A phenylalanine in a loop of acylphosphatase sits at the centre of the site that this nanobody is modelled to cover. All structures and binding effects described here come from computation, and none has been measured in the laboratory.

Target sequence: MRDEGTRRVRVLVSGQVQGVFFRATCAHEAEDAGVSGWVRNRSDGRVEAVFEGRPPAVAHMVAWMRHGPPEARVDAVAVSEEPAVEEPAAEAAPGGRSPSRPGTRAASEPAAGAHGFVVLR

Starting nanobody: EVQLVESGGGLVQPGGSLRLSCTASGMTDGDNAMGWYRQAPGNQRELAATINNVGSIKYADSVKGRFTISRDKNTVYLQMNSLKPEDTAVYYCHLRLEDDSGWIYEYWGQGTQVTVSS

In silico complex, binder last:
């Protein structure tokens, strides 16, 4: 069974996951993987993210969320599938981004087609 | 621009106490961790203590129970009790900071000498 278009997931991680650069590092990984969506800190201490993109790229992000950045301790991960809201397009496909910079940079504005990865504050 | 201002070093006898402080100016609202690394002559710089913006604390094993890190907004304090000659080092304030654009930067103070000697 194959949906070659777009996969969307919501991921909640628990543990020592805030204050450890989880959001910034997550955005770097998402940009590198060509995944759209967002990441935020929740008031209950968890980190919440939505990833949307090609199924292998989304799977990479889910796997990454199980470990997070080096200073995080991820105690639990909850993954929920959601209906996709983006149409697959070439400019949304992975491979258009290369994180060669020394720091992590959140997507600050959408490209044409209005989709990128955003750190929510 | 981010600047770190350190104070509180000095000369103290074994068993004595010192309190270091470090104030960061120019900080943004992203994730951050502040604290101290120390470097004795001939050694590599090593972690002493850190505290992040949600209050999570880490200590080196060599200072646990003797050093206490605390934080008030952009100022971090290191209370050093029961000082030993092996605590003699230059103590550097350290800040790791996510800026508004999501870039992660590290900043270092100029260092303050702590000398524990009879």
């Amino acid at each position: 069974m194959r949906d070659e278009g777009t996969r969307r997931v919501r991921v909640l991680v628990s543990g020592q996951v805030q204050g450890v650069f989880f959001r910034a590092t997550c955005a770097h990984e998402a940009e590198d993987a060509g995944v759209s969506g967002w990441v935020r800190n929740r008031s209950d201490g968890r980190v919440e993210a939505v990833f949307e993109g090609r199924p292998p790229a989304v799977a990479h992000m889910v796997a990454w969320m199980r470990h997070g950045p080096p200073e995080a301790r991820v105690d639990a991960v909850a993954v929920s599938e959601e209906p996709a809201v983006e149409e697959p397009a070439a400019e949304a496909a992975p491979g258009g981004r290369s994180p060669s910079r020394p720091g992590t940079r959140a997507a600050s504005e959408p490209a044409a087609g209005a989709h990128g990865f955003v750190v929510l504050r | 621009e981010v600047q770190l201002v350190e104070s509180g070093g000095g000369l103290v006898q074994p068993g004595g106490s010192l309190r270091l402080s470090c104030t960061a100016s120019g900080m943004t609202d992203g994730d951050n961790a502040m604290g101290w690394y120390r470097q004795a002559p001939g050694n590599q710089r090593e972690l002493a203590a850190t505290i992040n913006n949600v209050g999570s604390i880490k200590y080196a094993d060599s200072v646990k129970g003797r050093f206490t890190i605390s934080r008030d907004k952009n100022t971090v304090y290191l209370q050093m009790n029961s000082l030993k000659p092996e605590d003699t080092a230059v103590y550097y304030c350290h800040l790791r900071l996510e800026d508004d654009s999501g870039w992660i930067y590290e900043y270092w103070g100029q260092g303050t000498q702590v000398t524990v000697s009879s």

Numbering runs sequentially along each chain and follows no antibody scheme. The phenylalanine is target F21, and at the start binder D31 in CDR1 and R96, E98 and I104 in CDR3 surround it. Binder D31, R96 and E98 also form salt bridges with target R23, E71 and R121, respectively. From CDR2, N52 and V54 meet target G19 and Q18. Each design edits the current lead, which is initially the starting nanobody.

The predicted outcome of G30→Q/N53→T/E98→L is a large loss of binding. In the current lead, binder G30 has no steady partner and N53 only grazes target G19, whereas E98 lies against target F21 and A24 and pairs with R121. Leucine cannot keep that salt bridge, making it the likeliest cause. The edits come together, though, and the design has no reliable pose to inspect.

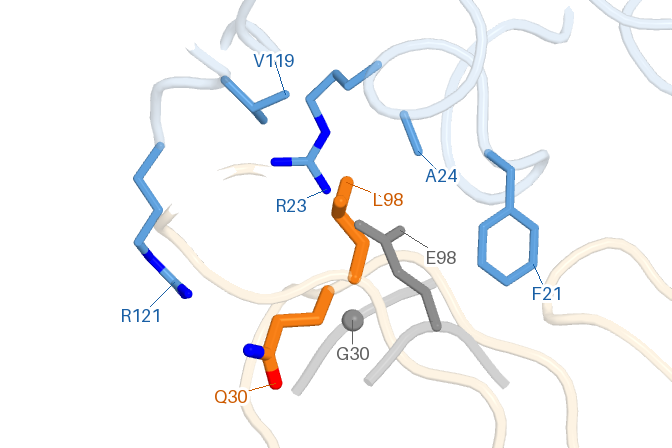
E98→L and G30→Q near target F21, R23, A24 and R121, with old side chains in gray, new ones in orange and target residues in blue. Dashes in these pictures mark polar contacts in a single prediction; the text follows the consensus of the predictions, so the two can differ.

After G30→R/D31→Y/R96→W, modelled binding deteriorates sharply. Binder D31 normally hydrogen-bonds to the backbone of target F21 and pairs with R23, while binder R96 pairs with target E71. Bulky aromatics remove both charges and may crowd F21. With no dependable placement for this design, the share of each edit is unknown.

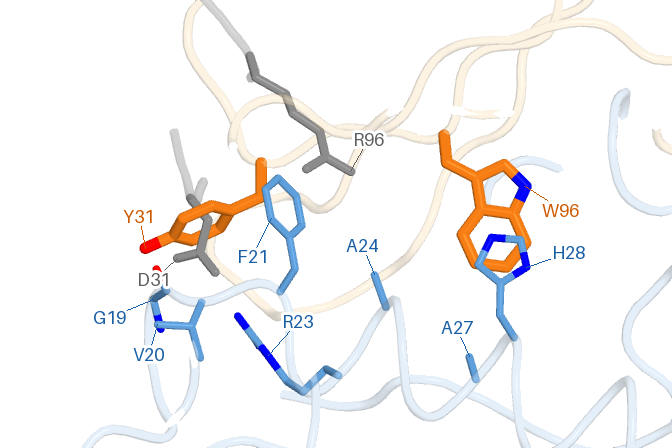
D31→Y and R96→W with target G19, V20, F21 and R23.

The consequence of I104→T is weaker predicted binding. Binder I104 rests on target F21 and A24, a nonpolar patch where the loop meets a helix. Threonine is also branched, but it is smaller and carries a hydroxyl. Its own contacts cannot be assigned with confidence, yet this single edit suggests that the patch prefers a hydrocarbon side chain.

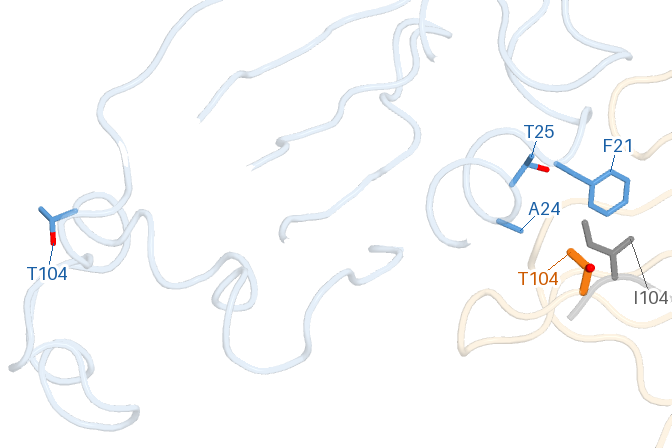
I104→T beside target F21, A24 and T25.

G30→S/D31→E/G102→D results in a computed loss of binding, so the starting nanobody remains the current lead. Glutamate keeps the charge of binder D31, but its extra length may spoil the hydrogen bond to the target backbone. Binder G102, which skims target A24 and R121, acquires a charge beside a partly nonpolar surface. Either could matter, and no trustworthy pose settles the question.

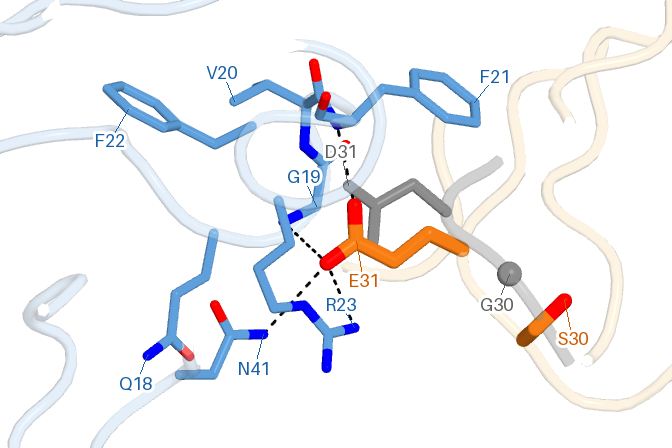
D31→E and G30→S along the target stretch from Q18 to R23.

Predicted binding improves after R96→K/G102→F, and this design becomes the current lead. Binder K96 does what arginine did, leaning on target F21 and pairing with E71. F102 puts a ring against target A24 and V119, where glycine had no side chain to offer. The added nonpolar contact is a plausible source of the gain, although neither edit is tested alone.

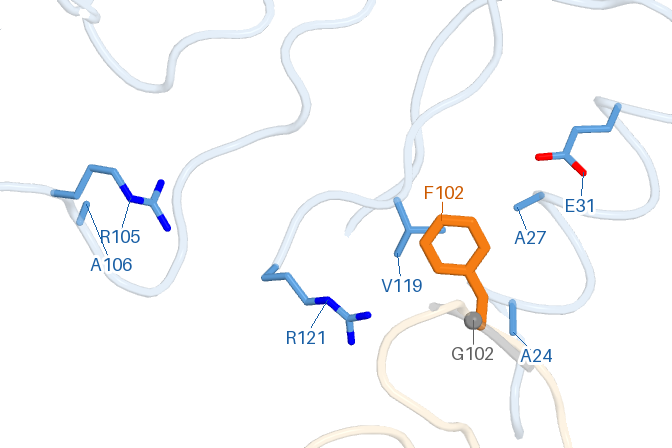
G102→F with target A24, A27, V119 and R121.

N52→K/D100→N/F102→G greatly weakens modelled binding. Binder position 52 gives up its hydrogen bond to the backbone of target G19, and the new lysine reaches target V20 and E71. The pose shifts, with K52 taking over the E71 salt bridge from binder K96. G102 loses the ring's packing, and N100 loses the backbone hydrogen bond that D100 makes to target R121. Binder E98 gains a hydrogen bond to target A24 and a salt bridge with R121, apparently too little to compensate.

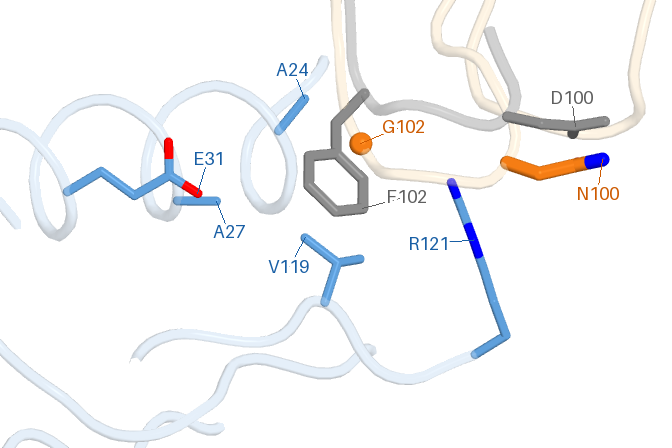
F102→G and D100→N near target A24, V119 and R121.

The expected outcome of S56→A/I104→P is a loss of binding. Binder S56 has only a glancing contact with target Q16 to lose. P104 still meets target F21 but leaves A24, and as the pose moves, binder V54 comes away from target G19. Proline is shorter than isoleucine and restricts the backbone, which may explain the result, though its effect is not isolated.

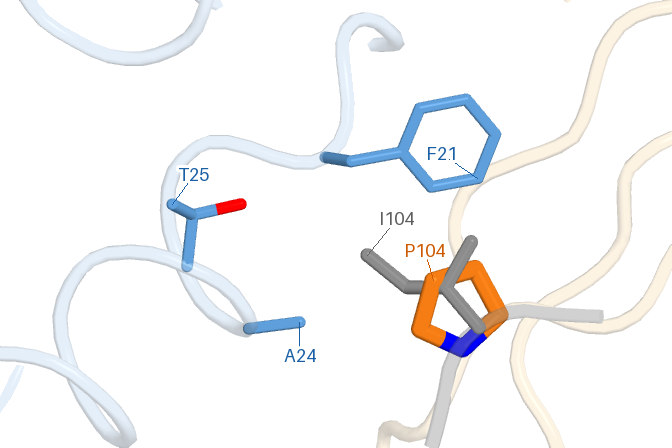
I104→P beside target F21, A24 and T25.

Computed binding falls steeply after K96→F/E98→I. In the current lead both binder residues flank target F21, and K96 also pairs with target E71. The replacements are hydrophobic, yet the design finds no convincing pose. Contact with an aromatic ring seems to be only part of the job here, since charged target residues border F21.

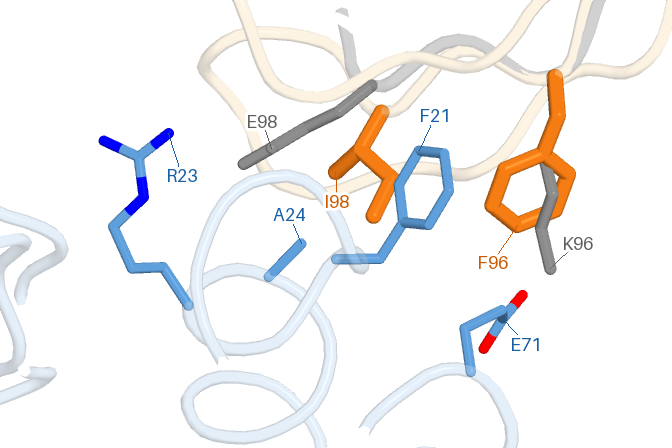
K96→F and E98→I, laid onto the earlier design's pose, with target F21, R23, A24 and E71.

V54→L preserves predicted binding and is not carried forward. Valine and leucine at this CDR2 position both lie against target Q18 and G19. The longer side chain finds no new partner, which fits the unchanged result.

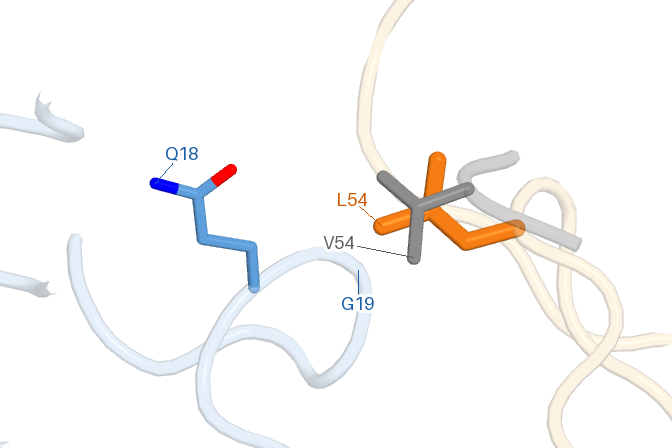
V54→L next to target Q18 and G19.

The modelled outcome of D100→E/F102→Y/W103→R is no real change in binding, and the current lead stays. Binder Y102 covers target A24 and V119 as phenylalanine does. E100 loses the backbone hydrogen bond to target R121, and R103 drops the faint contact of W103 with target H28. The pose shifts and binder N52 packs less closely on target G19. Keeping a ring at 102 may be why all this is tolerated.

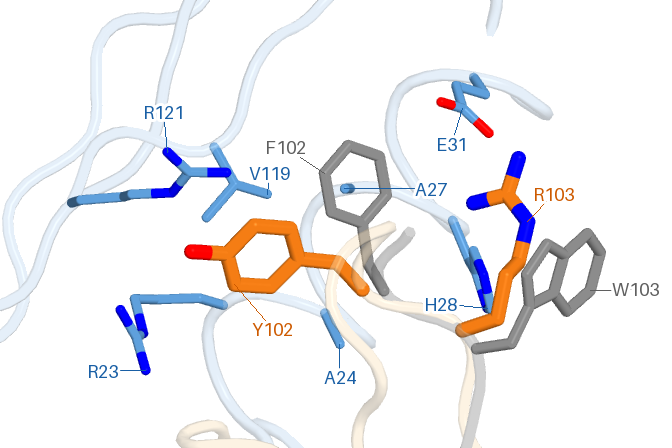
F102→Y and W103→R with target A24, H28, V119 and R121.

After A33→I, predicted binding improves, and the edit joins the current lead. Binder A33 in CDR1 scarcely reaches target F21, while isoleucine fits against both F21 and E71. Binder V54 loses its contact with target G19, but the balance is favorable. This single edit probably works by filling spare room beside the central ring.

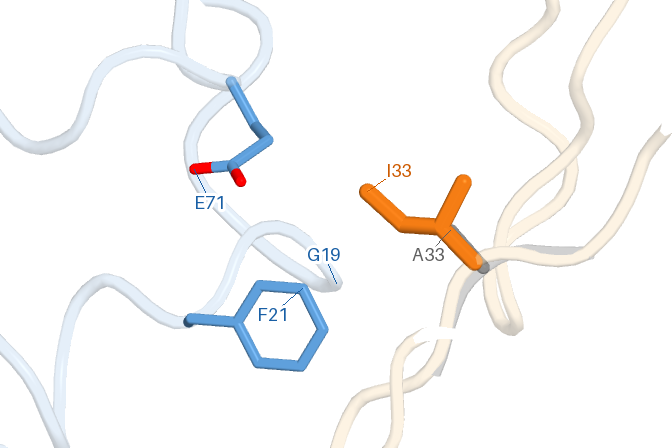
A33→I with target G19, F21 and E71, the old binder laid onto the new pose.

The consequence of S56→E/W103→R/I104→L is stronger computed binding, and all three edits are kept. Binder E56 settles against target Q16, where serine now has no steady contact. W103, which in the outgoing lead touches target P102, gives way to an arginine with no fixed partner, and L104 keeps a hydrocarbon on target F21. Nearby, binder E98 trades packing on target A24 for a salt bridge with R23. The new Q16 and R23 contacts may both help, but no one edit can be credited.

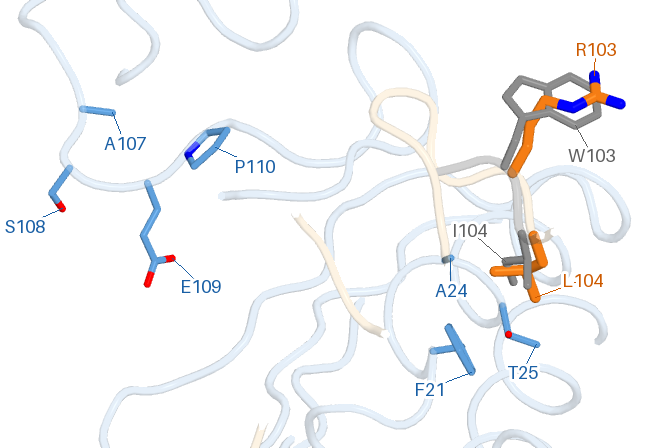
I104→L and W103→R with target F21, A24, T25 and the stretch from A107 to P110.

N32→S brings no real change in predicted binding and is not kept. Either side chain at this CDR1 position only brushes target G19 and F21, so there is little to gain or lose. Binder E98 regains contact with target A24 without evident benefit.

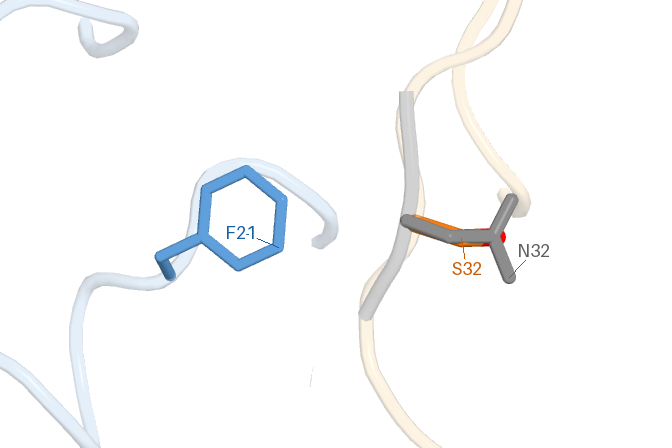
N32→S near target F21.

Modelled binding remains comparable after L97→E/Y105→H, leaving the current lead in place. Binder position 97 stays at the fringe of target F21, and 105 has no lasting contact before or after. Both adjoin CDR3 residues that engage the target, but they appear to contribute little themselves.

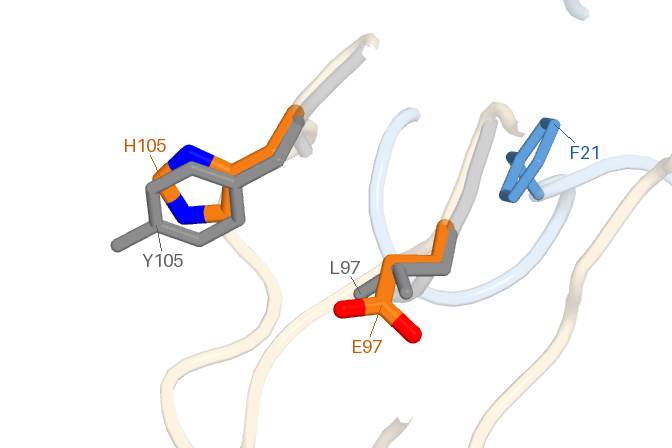
L97→E and Y105→H with target F21.

N52→G/F102→Y weakens predicted binding. Glycine removes the hydrogen bond and packing between binder N52 and target G19. Binder D31 also loses its hydrogen bonds to the backbone of target V20 and F21, and binder E56 leaves target Q16. In return, Y102 hydrogen-bonds to target R23 and R121, and binder K58, K96 and L104 add contacts with target P70, E71 and A24, respectively. Since Y102 is tolerated in an earlier design, the loosened hold on the target loop is the likelier cause.

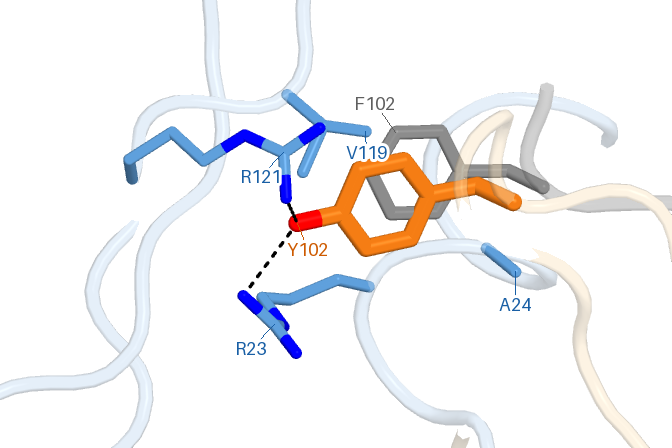
F102→Y among target R23, A24, V119 and R121.

The computed outcome of L97→E alone is essentially unchanged binding, and the edit is not adopted. Like leucine, glutamate makes only marginal contact with target F21. That such different side chains are interchangeable suggests this binder position lies mostly outside the interface.

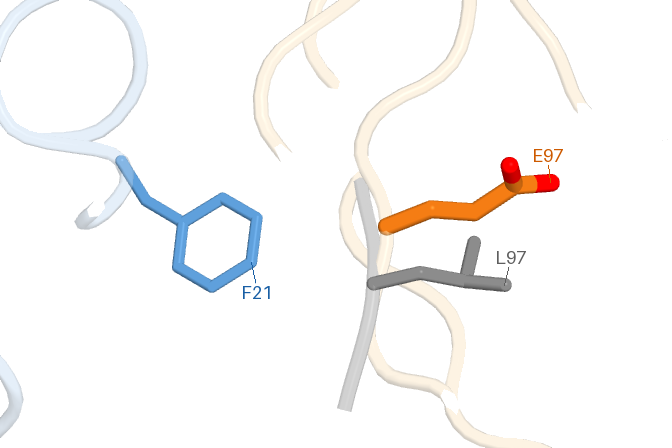
L97→E near target F21.

After N52→T/D100→Q, expected binding deteriorates. Binder T52 merely skims target G19 and V20, without asparagine's hydrogen bond, and Q100 loses touch with target R121. Threonine is polar but may be too short to reach the target backbone. Lysine, glycine and threonine at 52 all lose this bond and all occur in poorer designs, though always alongside other edits.

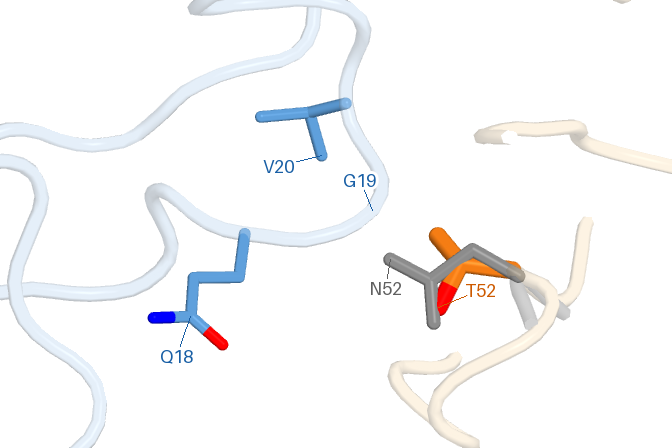
N52→T beside target Q18, G19 and V20.

D100→E leaves predicted binding about the same, and the current lead is retained. The hydrogen bond from the backbone of binder D100 to target R121 gives way to a light touch. That bond therefore seems dispensable, which points more strongly to position 52 in the preceding design.

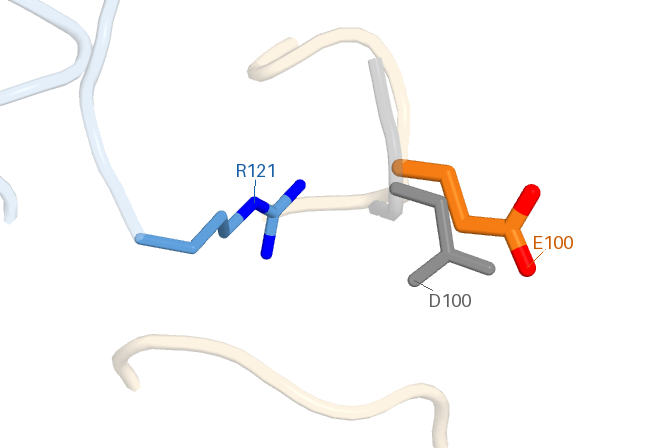
D100→E next to target R121.

The best design overall carries A33→I/S56→E/R96→K/G102→F/W103→R/I104→L. It is predicted to bind far better than the starting nanobody, and its interface is modelled with confidence.

Final nanobody: EVQLVESGGGLVQPGGSLRLSCTASGMTDGDNIMGWYRQAPGNQRELAATINNVGEIKYADSVKGRFTISRDKNTVYLQMNSLKPEDTAVYYCHLKLEDDSFRLYEYWGQGTQVTVSS

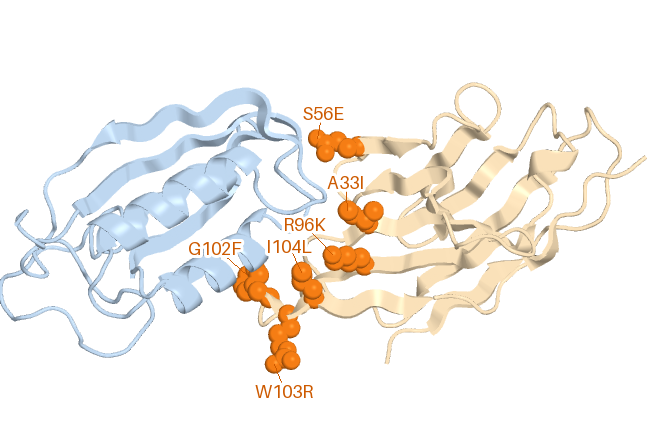
The whole final complex, with the target in pale blue, the binder in pale orange and side chains that differ from the start as orange spheres.

The predictions favor a binder that encloses target F21 in nonpolar contacts while satisfying the polar groups around it. On the binder, that means isoleucine at 33, the one gain traced to a single edit, and leucine or isoleucine at 104. An aromatic ring at binder 102, phenylalanine or tyrosine, extends the cover to target A24 and V119.

Around this core, the favored designs keep binder D31 and N52 for hydrogen bonds to the target backbone from G19 to F21. They place lysine or arginine at binder 96 opposite target E71, and the best one has both D31 and E98 opposite target R23, with binder E56 against target Q16. Binder positions 32, 54, 97, 100, 103 and 105 each accept at least one substitution.

The predictions argue against threonine at binder 104. Less directly, because the evidence comes from combined edits, they also disfavor proline at 104, replacing D31 or N52, returning 102 to glycine, and trading the charges at 96 and 98 for hydrophobic bulk.